Researcher: The target is the single-stranded DNA-binding protein from Nitrospira: MTYAHVELVGRVATTPVCAAVGARRVTNLRVAIDRPIQATRPGHTPPLFLSVCIWDHALDHQLPSLTKGQTVKVTGRLDTRTSAHTGLTYTHVVTDHIELMPPEVHRRAA

The starting nanobody, numbered sequentially along its chain, is: QVQLVESGGGLVQAGGSLRLSCAASGYVDSVLLYGWFRQAPGKEREGVAAMFAFLGEILYADSVKGRFTISRDKGKNTVYLQMDSLKPEDTATYYCAAIAPEDPASIKIHWGQGTQVTVSS

The predicted pose of the binder on its target:
């Protein structure tokens, strides 16, 4: 079996949805990653959005609740699914580790 | 966008079995996770089983592990909960749930209407 392991840094784009199954928890959220500005199309490149699935073992119990707008670093396995009916591809990350990151100090405005 | 309809509930003697079904329709290809939850009168809703829609990883609550089995028929967009060795403590309304995005910047849990399971001693 082959797989993709990834590290990404992005902002939490959704209010996380948590579900508890017994003593285990799973959290689902989406992360937005800004893409490089292209000289020929500045300001028109939308963020890359990825679904992030987080099992309770990847959550540090000392982390505060994740909220929309926070910057996170996520490492994990990348996976994709293609709808047989629509042909659309959905991309998600099964998280191995997640941590809060401060926003970049010199992040460009707009 | 995702609709869930449960069926298969009923009255059963302790030690018996039931199989719940959840028919999923609408924009089901975007579903990330399916789950079964239950709620007894006066208690909070609790998760009993969940599975990732395409990764196949499955979780069970300790109270049902070894007795309940979640499974899925992708051809029919149907999620099942096989419940064996039922106990009176399993009496509850059982709900199917799905976690799915609604648009690029949103994610939501979708609930079915519930089906009653009653286990008599």
């Amino acid at each position: 079996m082959t797989y993709a392991h990834v590290e990404l840094v992005g902002r939490v784009a959704t209010t996380p949805v948590c579900a508890a199954v017994g003593a285990r928890r799973v959290t689902n959220l989406r992360v937005a990653i800004d893409r490089p500005i292209q000289a020929t199309r500045p300001g028109h490149t939308p963020p890359l959005f990825l679904s992030v699935c987080i099992w309770d073992h990847a959550l540090d119990h000392q982390l505060p609740s994740l909220t929309k707008g926070q910057t996170v670093k996520v490492t994990g396995r990348l996976d994709t699914r293609t709808s047989a009916h629509t042909g659309l591809t959905y991309t998600h990350v099964v998280t191995d580790h997640i941590e809060l990151m401060p926003p970049e100090v010199h992040r460009r405005a707009a | 966008q995702v609709q869930l309809v449960e069926s298969g509930g009923g009255l059963v003697q302790a030690g018996g079995s039931l199989r719940l079904s959840c028919a999923a329709s609408g924009y089901v290809d975007s579903v990330l996770l399916y789950g079964w939850f239950r709620q007894a009168p006066g208690k909070e809703r609790e998760g009993v089983a969940a599975m990732f829609a395409f990764l196949g990883e499955i979780l069970y609550a300790d109270s049902v592990k070894g007795r309940f089995t979640i499974s899925r028929d992708k051809g029919k967009n149907t999620v099942y909960l096989q419940m064996d060795s039922l106990k009176p403590e399993d009496t509850a309304t059982y709900y199917c749930a799905a976690i799915a995005p609604e648009d690029p910047a949103s994610i939501k849990i979708h609930w079915g209407q519930g089906t009653q399971v009653t286990v008599s001693s």

The structures and outcomes discussed here are all model predictions, untested by experiment.

Tell me whether Y27→F/I99→G affects binding. In the binder's CDR1, Y27 hydrogen-bonds to and rests against target Y90, while I99 in CDR3 lies against target V17 and N28.

Modeller: It seems to: predicted binding weakens sharply, with no reliable placement for the mutant. Phenylalanine lacks the hydrogen-bonding hydroxyl, and glycine removes a hydrophobic side chain while loosening the loop. Either could be responsible.

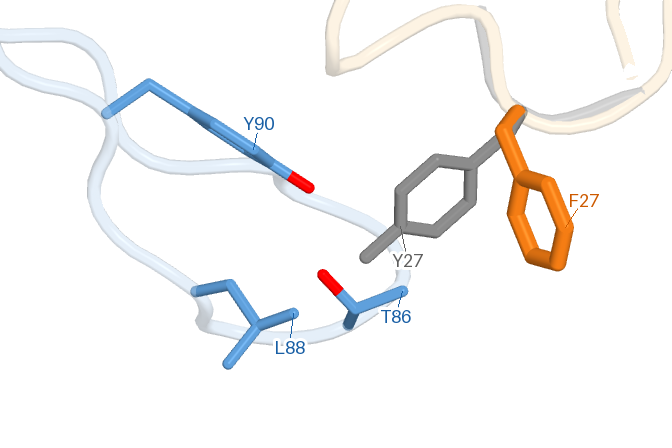
Y27→F overlaid on the starting pose near target T86, L88 and Y90, with the old side chain gray, the new one orange and target residues blue. These views use one predicted model apiece and draw its polar contacts as dashes; the text counts only contacts that most of the models share.

Researcher: Briefly: S30→M/A53→Q and binding? S30 in CDR1 sits against target Y90, and A53 in CDR2 grazes target R81.

Modeller: No predicted effect. The longer side chains make much the same contacts, so their extra atoms apparently add little, and binder L33 loses contact with target V26. The starting design remains the incumbent.

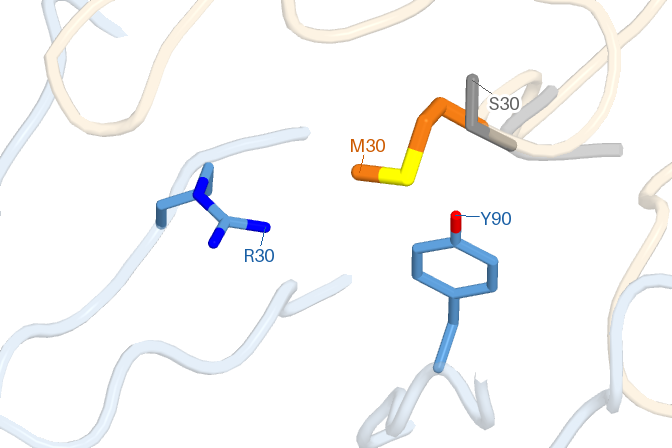
S30→M beside target R30 and Y90.

Researcher: What is the expected outcome of I58→T/P101→I? I58 in CDR2 has no consistent target contact, and P101 in CDR3 only brushes target R30.

Modeller: Probably improved binding, and this becomes the incumbent. I101 settles against target R30 and Y90, T58 makes no lasting contact, and binder L55 loses its packing with target V94. Isoleucine plausibly covers the arginine's aliphatic stem and the tyrosine ring better, though neither mutation is isolated.

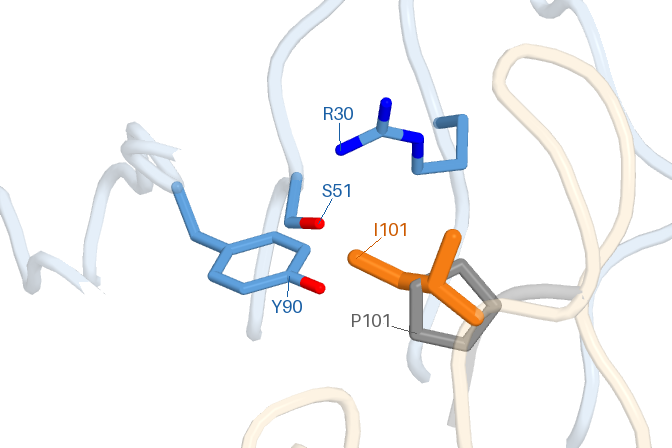
P101→I with target R30, S51 and Y90.

Researcher: Can you tell me whether F52→R/I101→P improves or worsens binding? F52 in CDR2 lies on target C53, W55 and V94, and I101 on target R30 and Y90.

Modeller: Neither; the prediction looks neutral, so the incumbent stays. R52 keeps those contacts, probably through its long stem, but brings a positive charge near target R77. Proline again only brushes target R30. The contacts don't explain why this costs nothing, which tempers the case for I101.

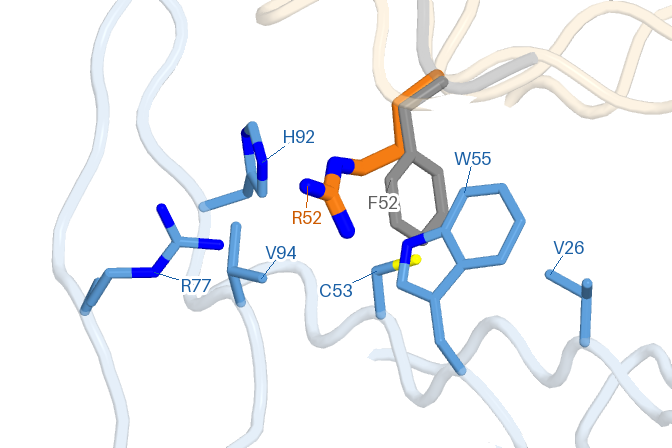
F52→R among target V26, C53, W55, R77, H92 and V94.

Researcher: Predict the direction in which I107→L shifts affinity. This CDR3 residue nestles against target V17, N28 and R30.

Modeller: Neither direction; affinity is likely unchanged, and the mutation isn't kept. Leucine holds those contacts and adds target L29. Elsewhere, binder F52 gains target H92 and binder S30 loses target Y90. The site seems to accept either aliphatic shape.

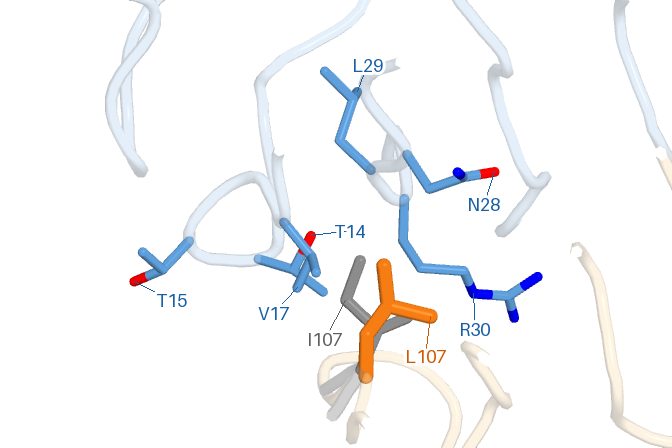
I107→L near target T14, V17, N28, L29 and R30.

Researcher: Is L55→S an upgrade or a downgrade? L55, in CDR2, only skims target R77, D79 and V94.

Modeller: Neither; it is a predicted sideways move, leaving the incumbent in place. Serine makes no consistent contact, which suggests that leucine contributes little in this design.

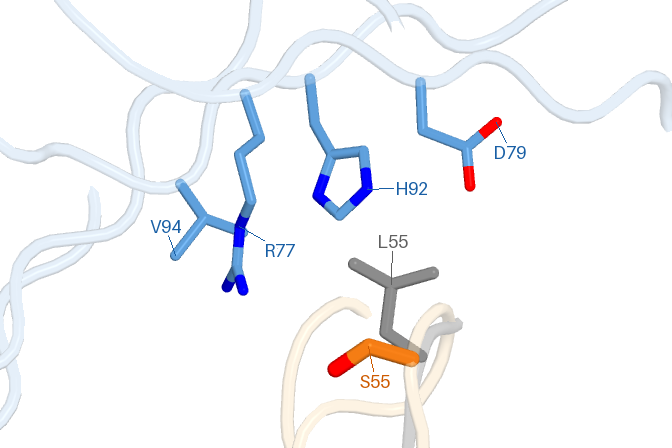
L55→S near target R77, D79, H92 and V94.

Researcher: Tell me whether D29→S/S106→G affects binding. D29 in CDR1 forms a salt bridge with target R81, and both touches and hydrogen-bonds to target S83. S106 in CDR3 grazes target T14.

Modeller: It seems to: predicted binding drops steeply, and the pose becomes uncertain. Serine cannot supply the charge that pairs with target R81, although glycine might also make CDR3 too flexible.

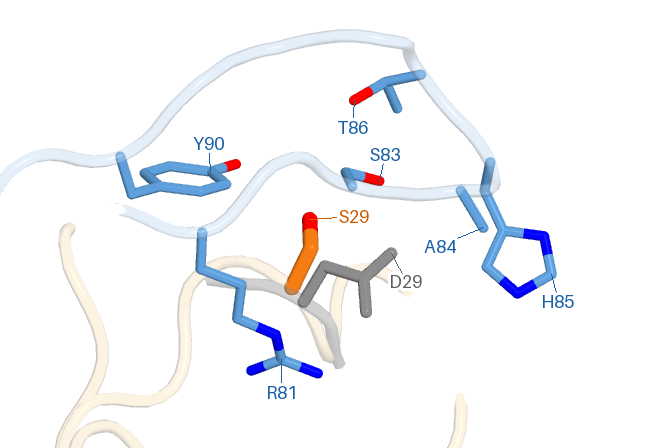
D29→S overlaid on the incumbent's pose near target R81, S83 and Y90.

Researcher: Briefly: L59→I and binding? L59 in CDR2 rests on target V21, R24 and W55.

Modeller: No effect is predicted, so leucine stays. Isoleucine keeps target V21 and W55 and trades R24 for V26, apparently suiting this largely hydrophobic patch equally well. Binder S30 loses target Y90, and binder D29 loses its salt bridge, so that bridge alone may be dispensable.

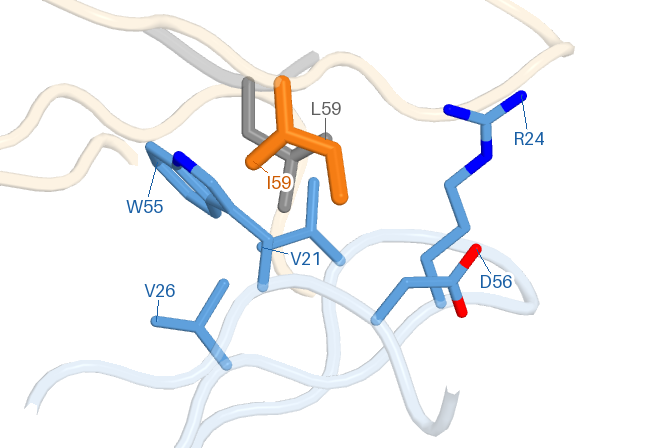
L59→I with target V21, R24, V26 and W55.

Researcher: What is the expected outcome of D29→T/F54→H? D29 engages target R81 and S83, and F54 in CDR2 lies against target R81 and H92.

Modeller: Probably much diminished binding, with no dependable pose. Threonine removes the carboxylate, while histidine makes the ring smaller and more polar. Their effects can't be separated.

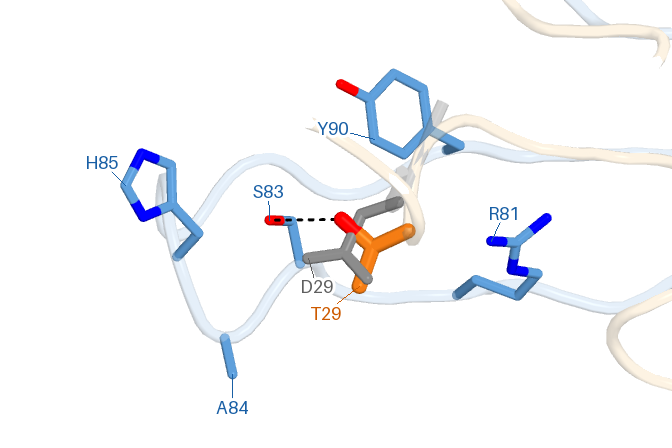
D29→T near target R81, S83 and Y90.

Researcher: Can you tell me whether D29→N/A53→P improves or worsens binding? D29 has those same partners, and A53 lightly touches target R81.

Modeller: It is predicted to worsen it, and the placement is unreliable. Asparagine keeps aspartate's shape but loses its charge and swaps a hydrogen-bond acceptor for a donor. Proline could also distort CDR2.

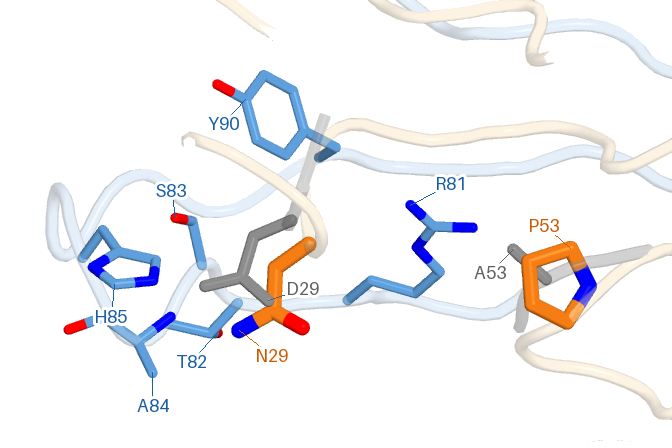
D29→N/A53→P near target R81, T82, S83 and Y90.

Researcher: Predict how D29→H/F54→L shifts affinity. Again, D29 meets target R81 and S83, and F54 meets target R81 and H92.

Modeller: Downward; affinity likely falls a long way, and no convincing pose emerges. Histidine is bulkier than aspartate and lacks its negative charge, while leucine gives up a flat aromatic face. All these D29 replacements fare badly, suggesting that aspartate matters, but each comes with another mutation.

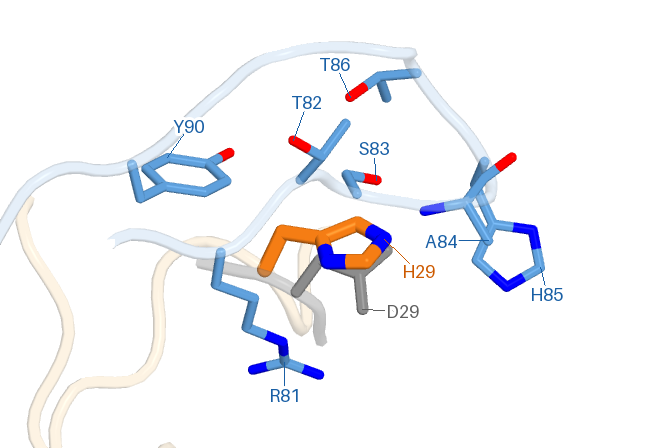
D29→H overlaid on the incumbent's pose near target R81, S83 and H85.

Researcher: Is A105→V/I107→R an upgrade or a downgrade? Both are in CDR3, with A105 against target F49 and I107 against target V17, N28 and R30.

Modeller: A large predicted downgrade, without a trustworthy pose. Arginine would put a positive charge into an aliphatic contact beside target R30, and valine might crowd target F49. The incumbent stands.

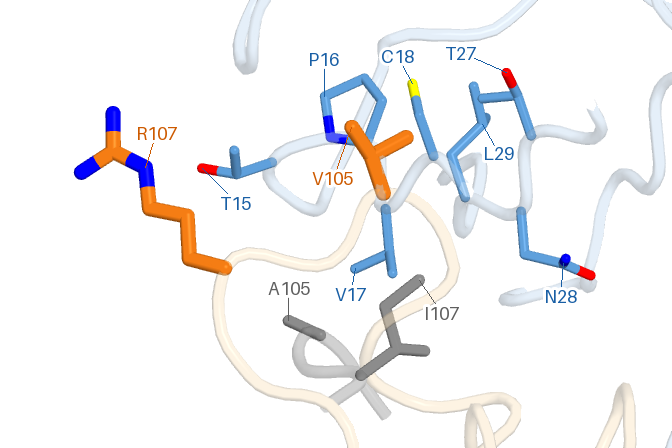
I107→R/A105→V overlaid on the incumbent's pose near target V17, N28 and L29.

Researcher: Tell me whether I107→L/I109→R affects binding. I107 touches target V17, N28 and R30, and I109, further along CDR3, touches target V17.

Modeller: It seems to: predicted binding improves, making this the incumbent. L107 again adds target L29, and R109 hydrogen-bonds to the backbone of target C18. Binder L55 regains target V94, while binder I99 loses target N28. Since I107→L alone is neutral, the gain probably comes from arginine, a long donor able to reach the target's backbone.

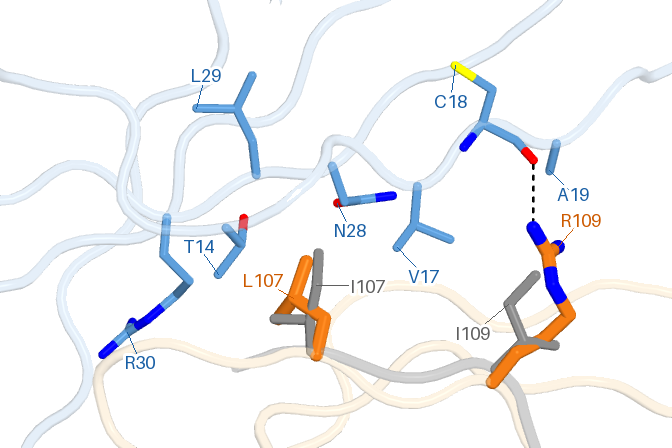
I107→L/I109→R with target V17, C18, N28, L29 and R30.

Researcher: Briefly: F54→H/I101→S and binding? F54 now rests on target H92, and I101 on target R30 and Y90.

Modeller: Severely impairs it in the prediction, leaving the pose unresolved. Both mutations replace hydrophobic surface with something smaller and more polar. Every mutant lacking F54 fares badly, which hints at its importance without isolating it.

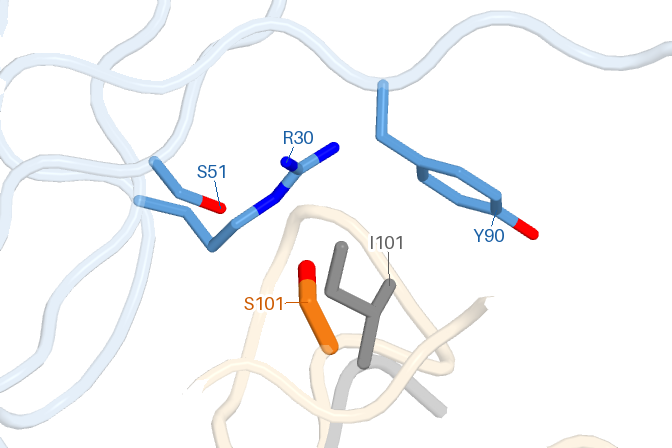
I101→S overlaid on the incumbent's pose near target R30, S51 and Y90.

Researcher: What is the expected outcome of L33→F/I101→Y? L33 in CDR1 contacts target V26, and I101 contacts target R30 and Y90.

Modeller: Probably greatly diminished binding, with no credible placement. One or both aromatic rings may be too bulky for spaces that accommodate aliphatic side chains.

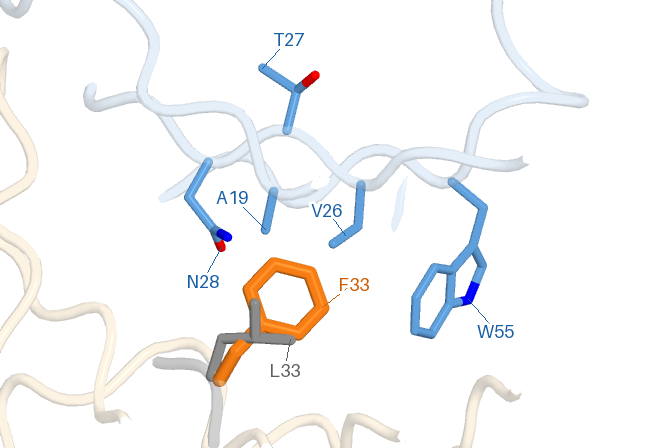
L33→F overlaid on the incumbent's pose near target V26, N28 and W55.

Researcher: Can you tell me whether A53→Y improves or worsens binding? The alanine makes only glancing contact with target R81.

Modeller: It worsens predicted binding considerably. Tyrosine does lie against target R81, but binder framework residue G47 loses its backbone hydrogen bond to target G22. Since glutamine was tolerated here in an earlier pair, the rigid ring may be the problem, perhaps shifting the whole binder.

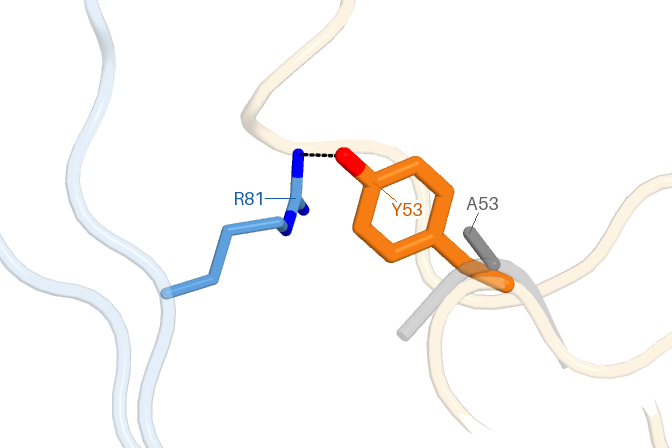
A53→Y beside target R81.

Researcher: Predict the direction in which F52→D shifts affinity. F52 currently covers target V26, C53, W55 and V94.

Modeller: Upward; affinity likely rises a great deal, and this becomes the incumbent. D52 gives up those contacts to sit against target H92 and hydrogen-bond with it. Binder L32 also gains target H92, and binder F54 gains target D79 and T80. A short acceptor may let the neighbours settle closer, whereas phenylalanine and arginine, both large, occupy the hydrophobic patch without forming that bond.

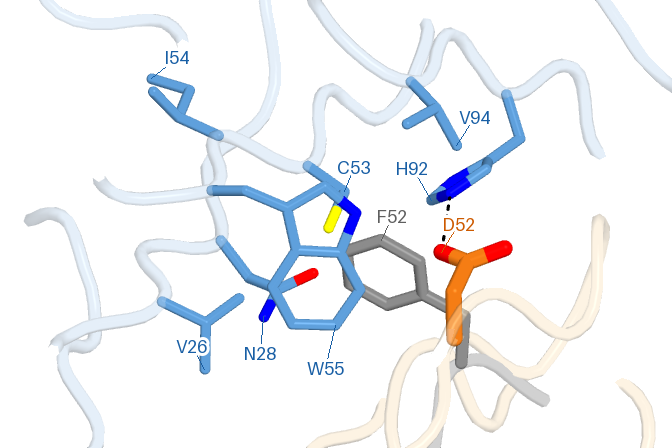
F52→D among target V26, C53, W55, H92 and V94.

Researcher: Is V31→D/P104→Y an upgrade or a downgrade? V31 in CDR1 hydrogen-bonds through its backbone to target R81. P104 in CDR3 does the same with target R30 and leans on target F49.

Modeller: A steep predicted downgrade, with no secure pose. Backbone bonds depend on loop shape, which a new charge at 31 or a bulky ring replacing the rigid proline could disturb. The incumbent stays.

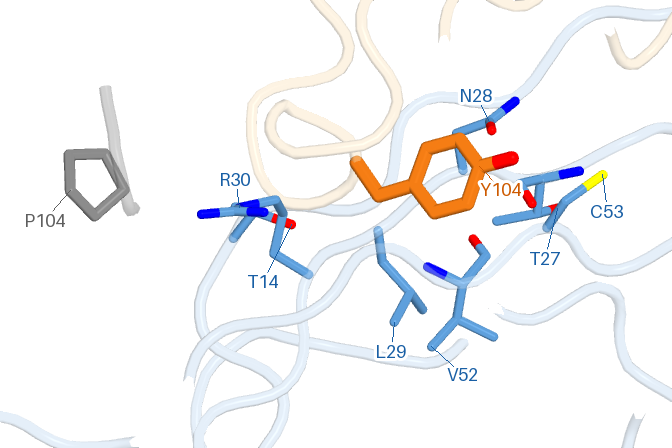
P104→Y overlaid on the incumbent's pose near target T14, N28 and R30.

Researcher: Which design comes out best overall?

Modeller: The one carrying F52→D/I58→T/P101→I/I107→L/I109→R. It is predicted to bind far better than the start, with a confidently modelled interface: QVQLVESGGGLVQAGGSLRLSCAASGYVDSVLLYGWFRQAPGKEREGVAAMDAFLGETLYADSVKGRFTISRDKGKNTVYLQMDSLKPEDTATYYCAAIAIEDPASLKRHWGQGTQVTVSS

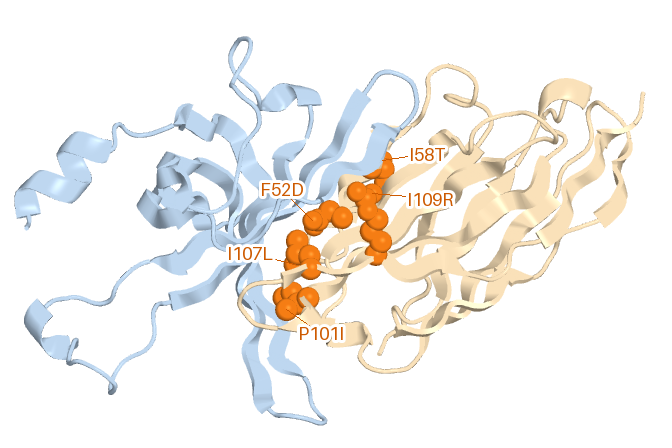
The final complex, with the target pale blue, the binder pale orange and side chains that differ from the start shown as orange spheres.

Researcher: What does this target want from a binder?

Modeller: The predictions favor hydrophobic cover over its strands, secured by well-placed hydrogen bonds. The clearest preference is a short acceptor, aspartate, at binder position 52 facing target H92. Next comes a long donor, arginine, at 109 reaching the backbone of target C18.

Aliphatic side chains suit binder 59, against target V21 and W55, and 107, against target V17 and N28. Paired mutations suggest, less firmly, keeping binder D29 by target R81 and S83, F54 against target D79 to R81 and H92, L33 on target V26, I101 on target R30 and Y90, and P104 by target R30 and F49. Binder 55 looks tolerant, at least before F52→D.

The predictions disfavor tyrosine at binder 53 and, with the same caution about pairs, aromatic bulk at 33, 101 or 104, arginine at 107, and removing the side chains that Y27 and I99 provide. An added contact seems worthwhile only when the surrounding loops and backbone bonds can stay in place.